Student: What is the target?

Tutor: A bacterial transcriptional regulator of the Rrf2 family, possibly just one domain of it.

Student: The target's sequence is MSASSRFAVAVHILALLETNANQALSSSSIAASVNTNPVVIRRILGRLNKAGLVHTEYGADGGTRLARAAHEITLNDIYHATENCRILPLHASSPNQDCRCGRTIQPVLSSIFSSAEAAMQQVLANKSLAEVVREMQAQAKPPVVQPS

The starting design, a 79-residue minibinder, is HLSREQLIDPSQRSFFADMRPYLEQQIKALPLRSQRAFRARFDALERRFNAAGTVDAQQAVIDEADELLTEVEDAIEAQ

Predicted complex (target, then binder):
Amino acid sequence: MSASSRFAVAVHILALLETNANQALSSSSIAASVNTNPVVIRRILGRLNKAGLVHTEYGADGGTRLARAAHEITLNDIYHATENCRILPLHASSPNQDCRCGRTIQPVLSSIFSSAEAAMQQVLANKSLAEVVREMQAQAKPPVVQPS
Amino acid sequence: HLSREQLIDPSQRSFFADMRPYLEQQIKALPLRSQRAFRARFDALERRFNAAGTVDAQQAVIDEADELLTEVEDAIEAQ
């Protein structure tokens, strides 16, 4: 299985950009927040830029911003920008076609696996970046202002 | 007076120089045969990048190199 934290890191990056909407963020400051190698951040930002989810400006006042409103970005959009492999791949070799099981198994599994992937994608498509940020903010306990 | 070289994203022009230390650190976790194979593929992609004549061709090579680095990460995870 090739599933990785790339998707989760991408969601973190975009959530960070949404919470800092008035600022273009550098890859270095993003890497500090995620606590990972800046190279990983630059590679993920490249994929997000290619998918039209972020916009990067270069130069002294450069940085990265969201390219679309957070309520228009689904987790499925982010998933497809960062992952390019099947979750449930079929066996790479064609089964033995002289066997009844061999010639029939892959069409059956292909249908089942496609349905499972579609269900996952539907869940991700129904959750927006804006909702993720809202839930993050609800879980963050603001400091209780104490009488001085 | 902007050249084709100046039209590509500046961070993308240094992609291979920036990624080589990362590649070398990551592949240390793999068998030597795999290290040599990944390094050779990365070197070939860098040569194609340097020879590319358009921004689109340069970006296509960067996309392939990003996929190669992903293959390295996946190979480490599979051990």

Where does it sit?

Tutor: Its first and third helices lie against a positively charged, largely helical site. There the target presents R6, R42, R43, R47 and K50, alongside V39, V40 and a loop bearing Y58. All the structures and binding outcomes here are computed predictions, with no assay behind them. Each mutant is made from and compared with the best design so far, the incumbent.

Student: The binder's M19 rests against the target's V39 and R43. What does M19E do to predicted affinity?

Tutor: It lowers it sharply, leaving no reliable pose. Even near an arginine, a carboxylate probably cannot replace methionine's greasy contact with valine and the arginine's hydrocarbon stem.

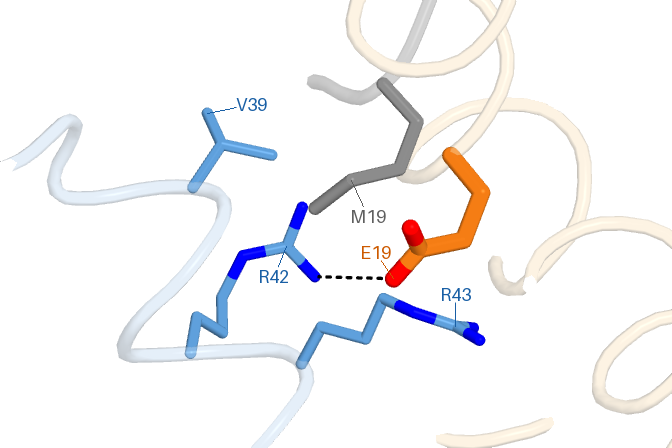
M19E near the target's V39, R42 and R43, with the old side chain gray, the new one orange and target residues blue. Dashes in these pictures mark polar contacts in a single prediction; some don't hold up in repeat predictions, and the text doesn't count them.

Student: The binder's D66 forms salt bridges with target R43 and R47, plus a backbone hydrogen bond with R43. Is predicted binding gained or reduced with D66G?

Tutor: Greatly reduced, and the binder's placement becomes uncertain. Glycine cannot make either bridge and may also loosen the helix.

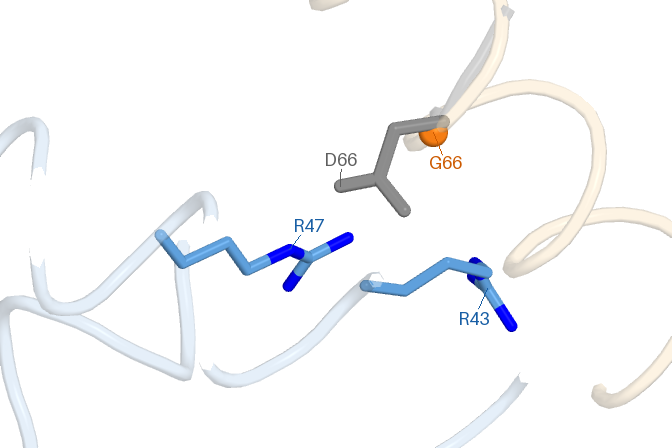
D66G with the target's R43 and R47.

Student: How's modelled binding affected by D66W, a large ring at that same spot between the arginines?

Tutor: Very negatively, again without a dependable pose. Since tiny and bulky replacements both fare badly, the lost negative charge is the likely common cause.

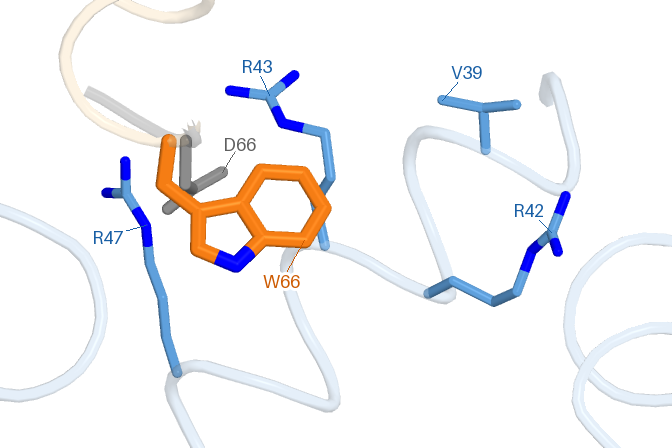
D66W with the target's V39, R42, R43 and R47.

Student: The binder's E73 bridges target R6 and R43. Could E73Q give a tighter predicted hold?

Tutor: No, a looser one, with no well-defined complex. Glutamine keeps the shape but drops the charge, suggesting that hydrogen bonding alone is insufficient.

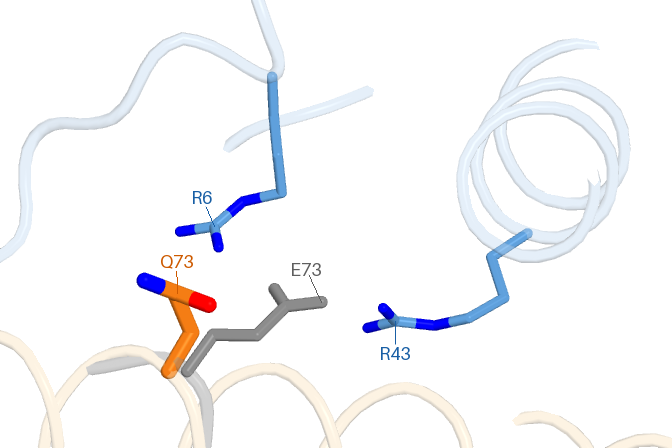
E73Q with the target's R6 and R43.

Student: The binder's E67 hydrogen-bonds to target N84. Might E67T be expected to bind more poorly?

Tutor: No, binding should be similar. Threonine makes no lasting contact, so that bond seems dispensable. The starting design remains the incumbent.

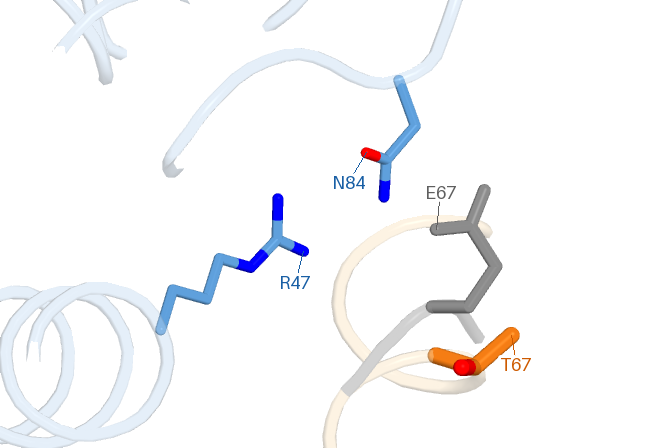
E67T with the target's R47 and N84.

Student: The binder's T70 hydrogen-bonds to target R43 and R47. What does T70V do to computed affinity?

Tutor: It lowers it, and the pose is no longer trustworthy. Valine is nearly the same size but has a methyl in place of the hydroxyl, so the missing hydrogen bonds probably explain the drop.

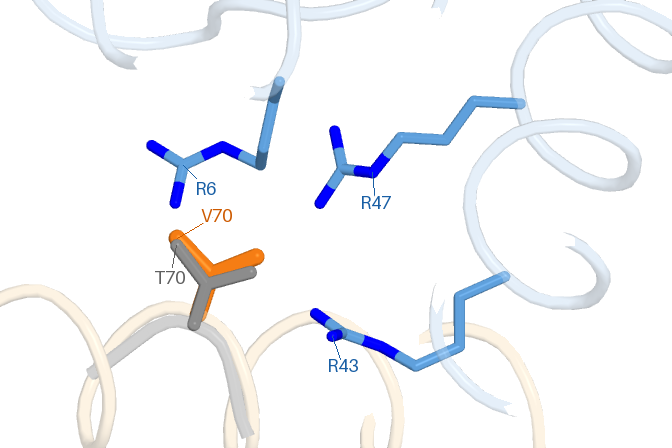
T70V with the target's R6, R43 and R47.

Student: Back to the binder's E73, paired with target R6 and R43. Is predicted binding gained or reduced with E73D?

Tutor: Reduced, with no convincing placement. Aspartate keeps the charge but is one carbon shorter, so reach appears to matter too.

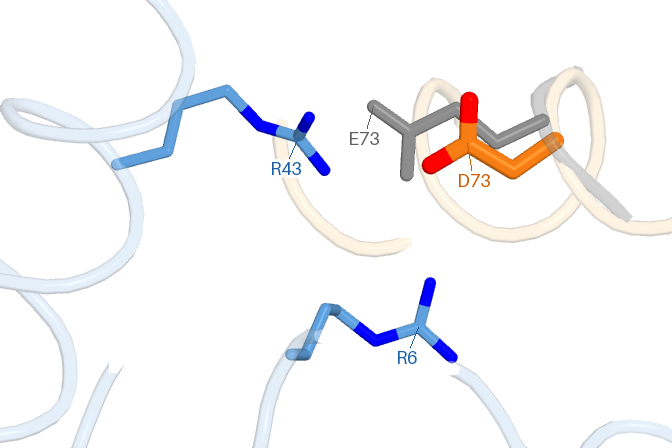
E73D with the target's R6 and R43.

Student: And how's modelled binding affected by E73R, facing those same arginines?

Tutor: Strongly negatively, more so than with glutamine or aspartate. No settled pose emerges, presumably because repulsion replaces attraction.

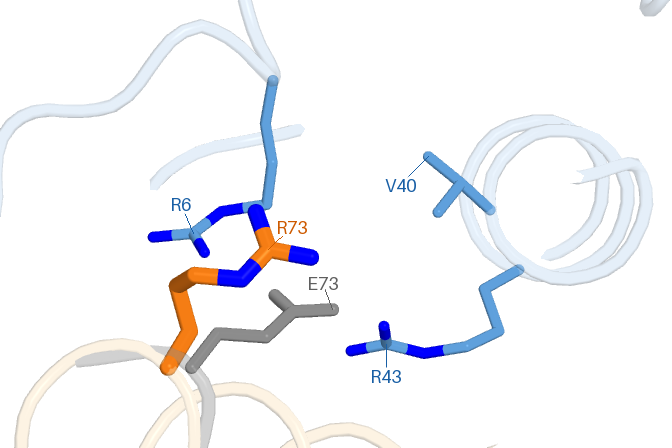
E73R with the target's R6, V40 and R43.

Student: The binder's E77, near the end of the third helix, has no regular contact. Could E77L tighten the predicted hold?

Tutor: Yes, a tighter hold. Leucine lies against target S2 and S4, with a backbone hydrogen bond to S2, while the binder's E67 gains a salt bridge to R47. Covering the target's N-terminal loop plausibly extends the interface. This mutant becomes the incumbent.

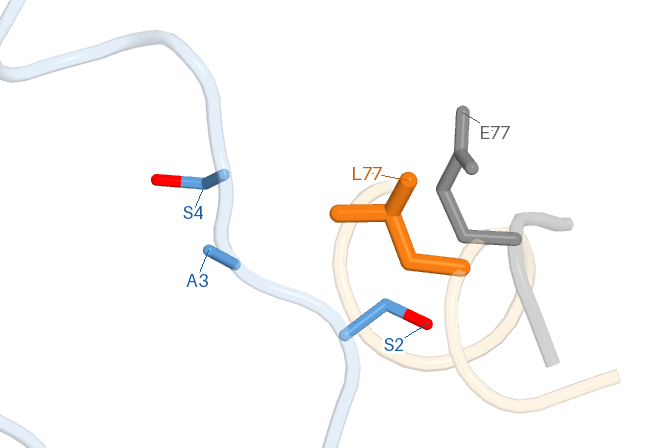
E77L with the target's S2, A3 and S4.

Student: The binder's S14, in the first helix, also lacks a steady partner. Might S14E be expected to bind more poorly?

Tutor: No, it should bind much better, and it is carried forward. Glutamate only grazes target R42, but the binder's F15 now nestles against V39, R42 and R43. Meanwhile, binder D18 loses its packing on R42, M19 its contact with V39, and E67 its bridge to R47. The gain may come from the helix reseating, helped by added negative charge near a positive surface.

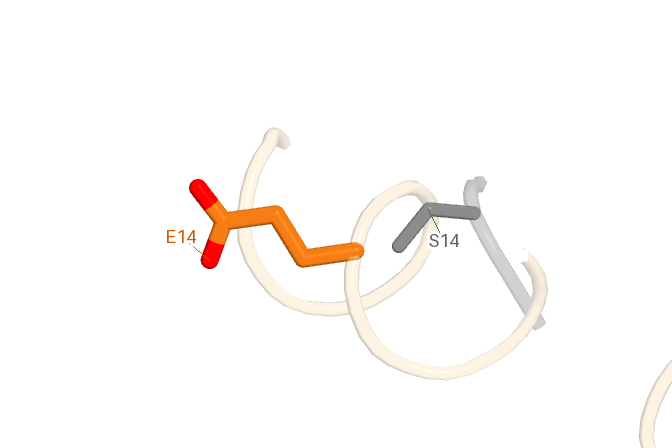
S14E, with no target residue close enough to draw.

Student: The binder's Q58, in the third helix, makes no consistent contact. What does Q58K do to predicted affinity?

Tutor: It lowers it substantially. Lysine finds no partner either, yet the binder's F15 loses its hold on target V39, R42 and R43, and M19 returns to V39. Added positive charge may be unwelcome, but the contacts don't explain how the effect travels.

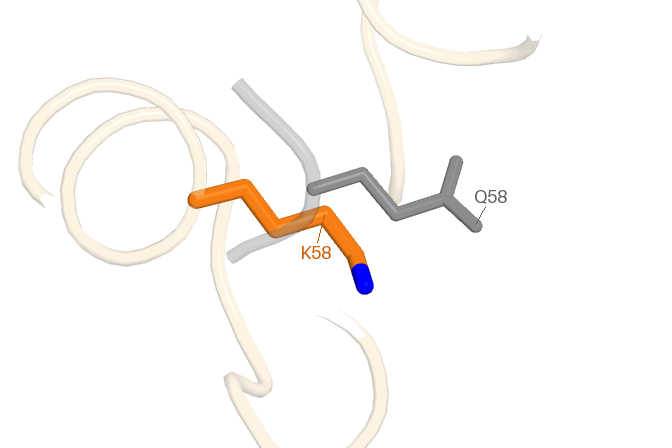
Q58K, with no target residue close enough to draw.

Student: On the binder, E14 brushes target R42, E67 brushes R47, and E73 bridges R6 and R43. Is predicted binding gained or reduced with E14P/E67Q/E73H?

Tutor: Heavily reduced, with no credible pose. Three negative charges disappear and proline may disrupt the first helix. The drop fits the other mutations at 73, but blame cannot be divided.

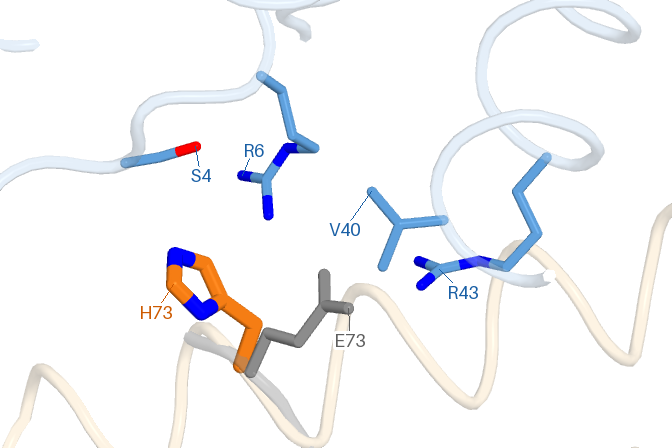
The E73H mutation with the target's S4, R6, V40 and R43.

Student: In the incumbent, the binder's D9 leans on target Y58, while its Q6 and P10 have no stable contacts. How's modelled binding affected by Q6E/D9A/P10L?

Tutor: Positively, making this the new incumbent. None of the new side chains keeps a contact. Instead, the binder's L7 meets target Y58 and G59, and its I8 meets Y58. The segment may rearrange to bring nonpolar groups against the ring, though no single mutation can be credited.

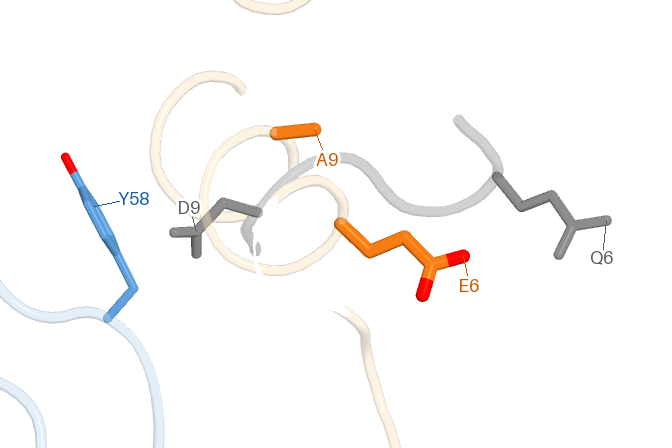
D9A and Q6E with the target's Y58.

Student: Now the binder's E14 has no steady contact, T70 hydrogen-bonds to target R43 and R47, and L77 covers S2 and S4. Could E14S/T70S/L77A give a tighter predicted hold?

Tutor: No, a far looser one. S70 keeps both hydrogen bonds and adds contact with R6, while A77 reaches only S2. Binder F15 leaves V39 and R42, and S11 loses a hydrogen bond to R42. New links from binder D18 to R42, M19 to V39 and D66 to R47 apparently don't compensate. Undoing two earlier gains is a plausible cause, but the three mutations aren't separated.

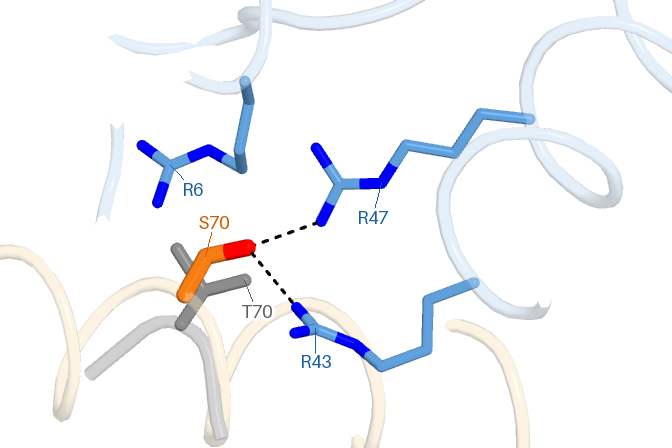
The T70S mutation with the target's R6, R43 and R47.

Student: The binder's L69 sits against target R43. Might L69V be expected to bind more poorly?

Tutor: No, about the same. Valine still touches R43, and the binder's D63 adds packing against K50. A smaller nonpolar group seems sufficient, but the incumbent keeps its leucine.

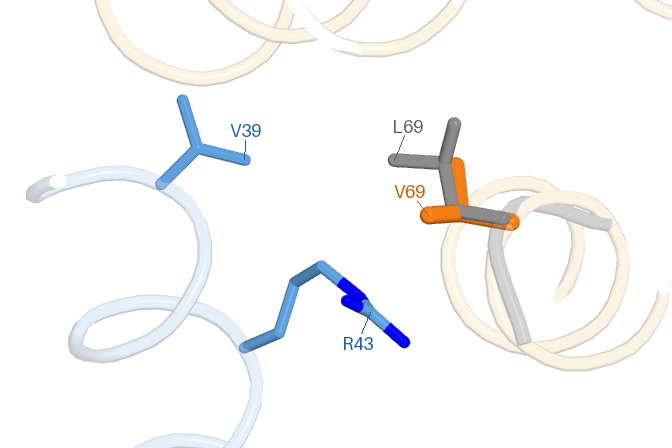
L69V with the target's V39 and R43.

Student: The binder's R4 skims target E57 and Y58, Y22 covers N37, V39 and V40, and D63 pairs with K50. What does R4S/Y22V/D63L do to computed affinity?

Tutor: It lowers it steeply, and the pose becomes unreliable. Losing the broad ring or the salt bridge could each matter, but their shares are unknown.

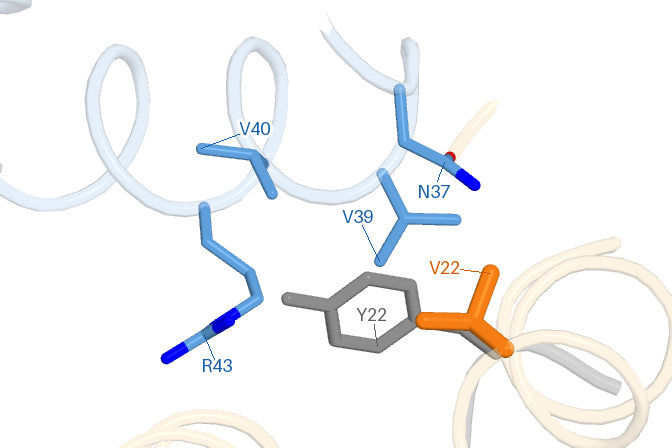
The Y22V mutation with the target's N37, V39, V40 and R43.

Student: Which design comes out best overall?

Tutor: The one carrying Q6E/D9A/P10L/S14E/E77L, predicted to bind far better than the start, with a confidently modelled interface. Its sequence is HLSREELIALSQREFFADMRPYLEQQIKALPLRSQRAFRARFDALERRFNAAGTVDAQQAVIDEADELLTEVEDAILAQ

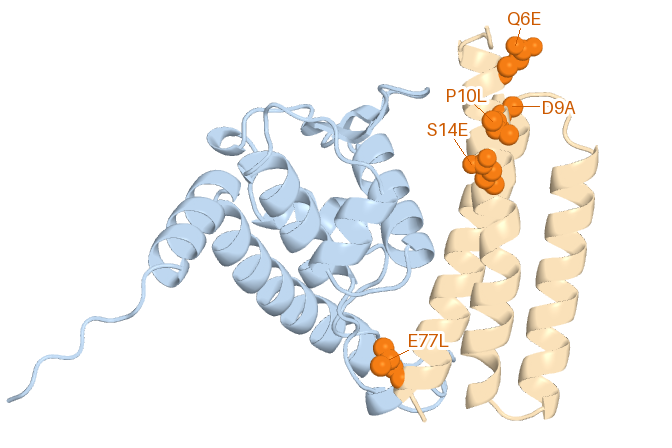
The whole final complex, with the target pale blue, the binder pale orange and side chains that differ from the start as orange spheres.

Student: So what does this target want from a binder?

Tutor: The predictions favor an acidic third helix facing the target's arginines: aspartate at 66 for R43 and R47, full-length glutamate at 73 for R6 and R43, and a hydroxyl at 70. Binder D63 and D74 also pair with K50 and R6, though neither is tested alone.

Around that core, they favor nonpolar packing: binder F15, M19 and Y22 over the target's V39, V40 and arginine stems, L7 and I8 against Y58, and L77 on the N-terminal loop. Glutamate at 14 appears to help indirectly, while 67 tolerates threonine and 69 valine. They argue against removing the core's negative charges, shortening E73, putting an acid at 19, or adding positive charge at binder position 58 or 73.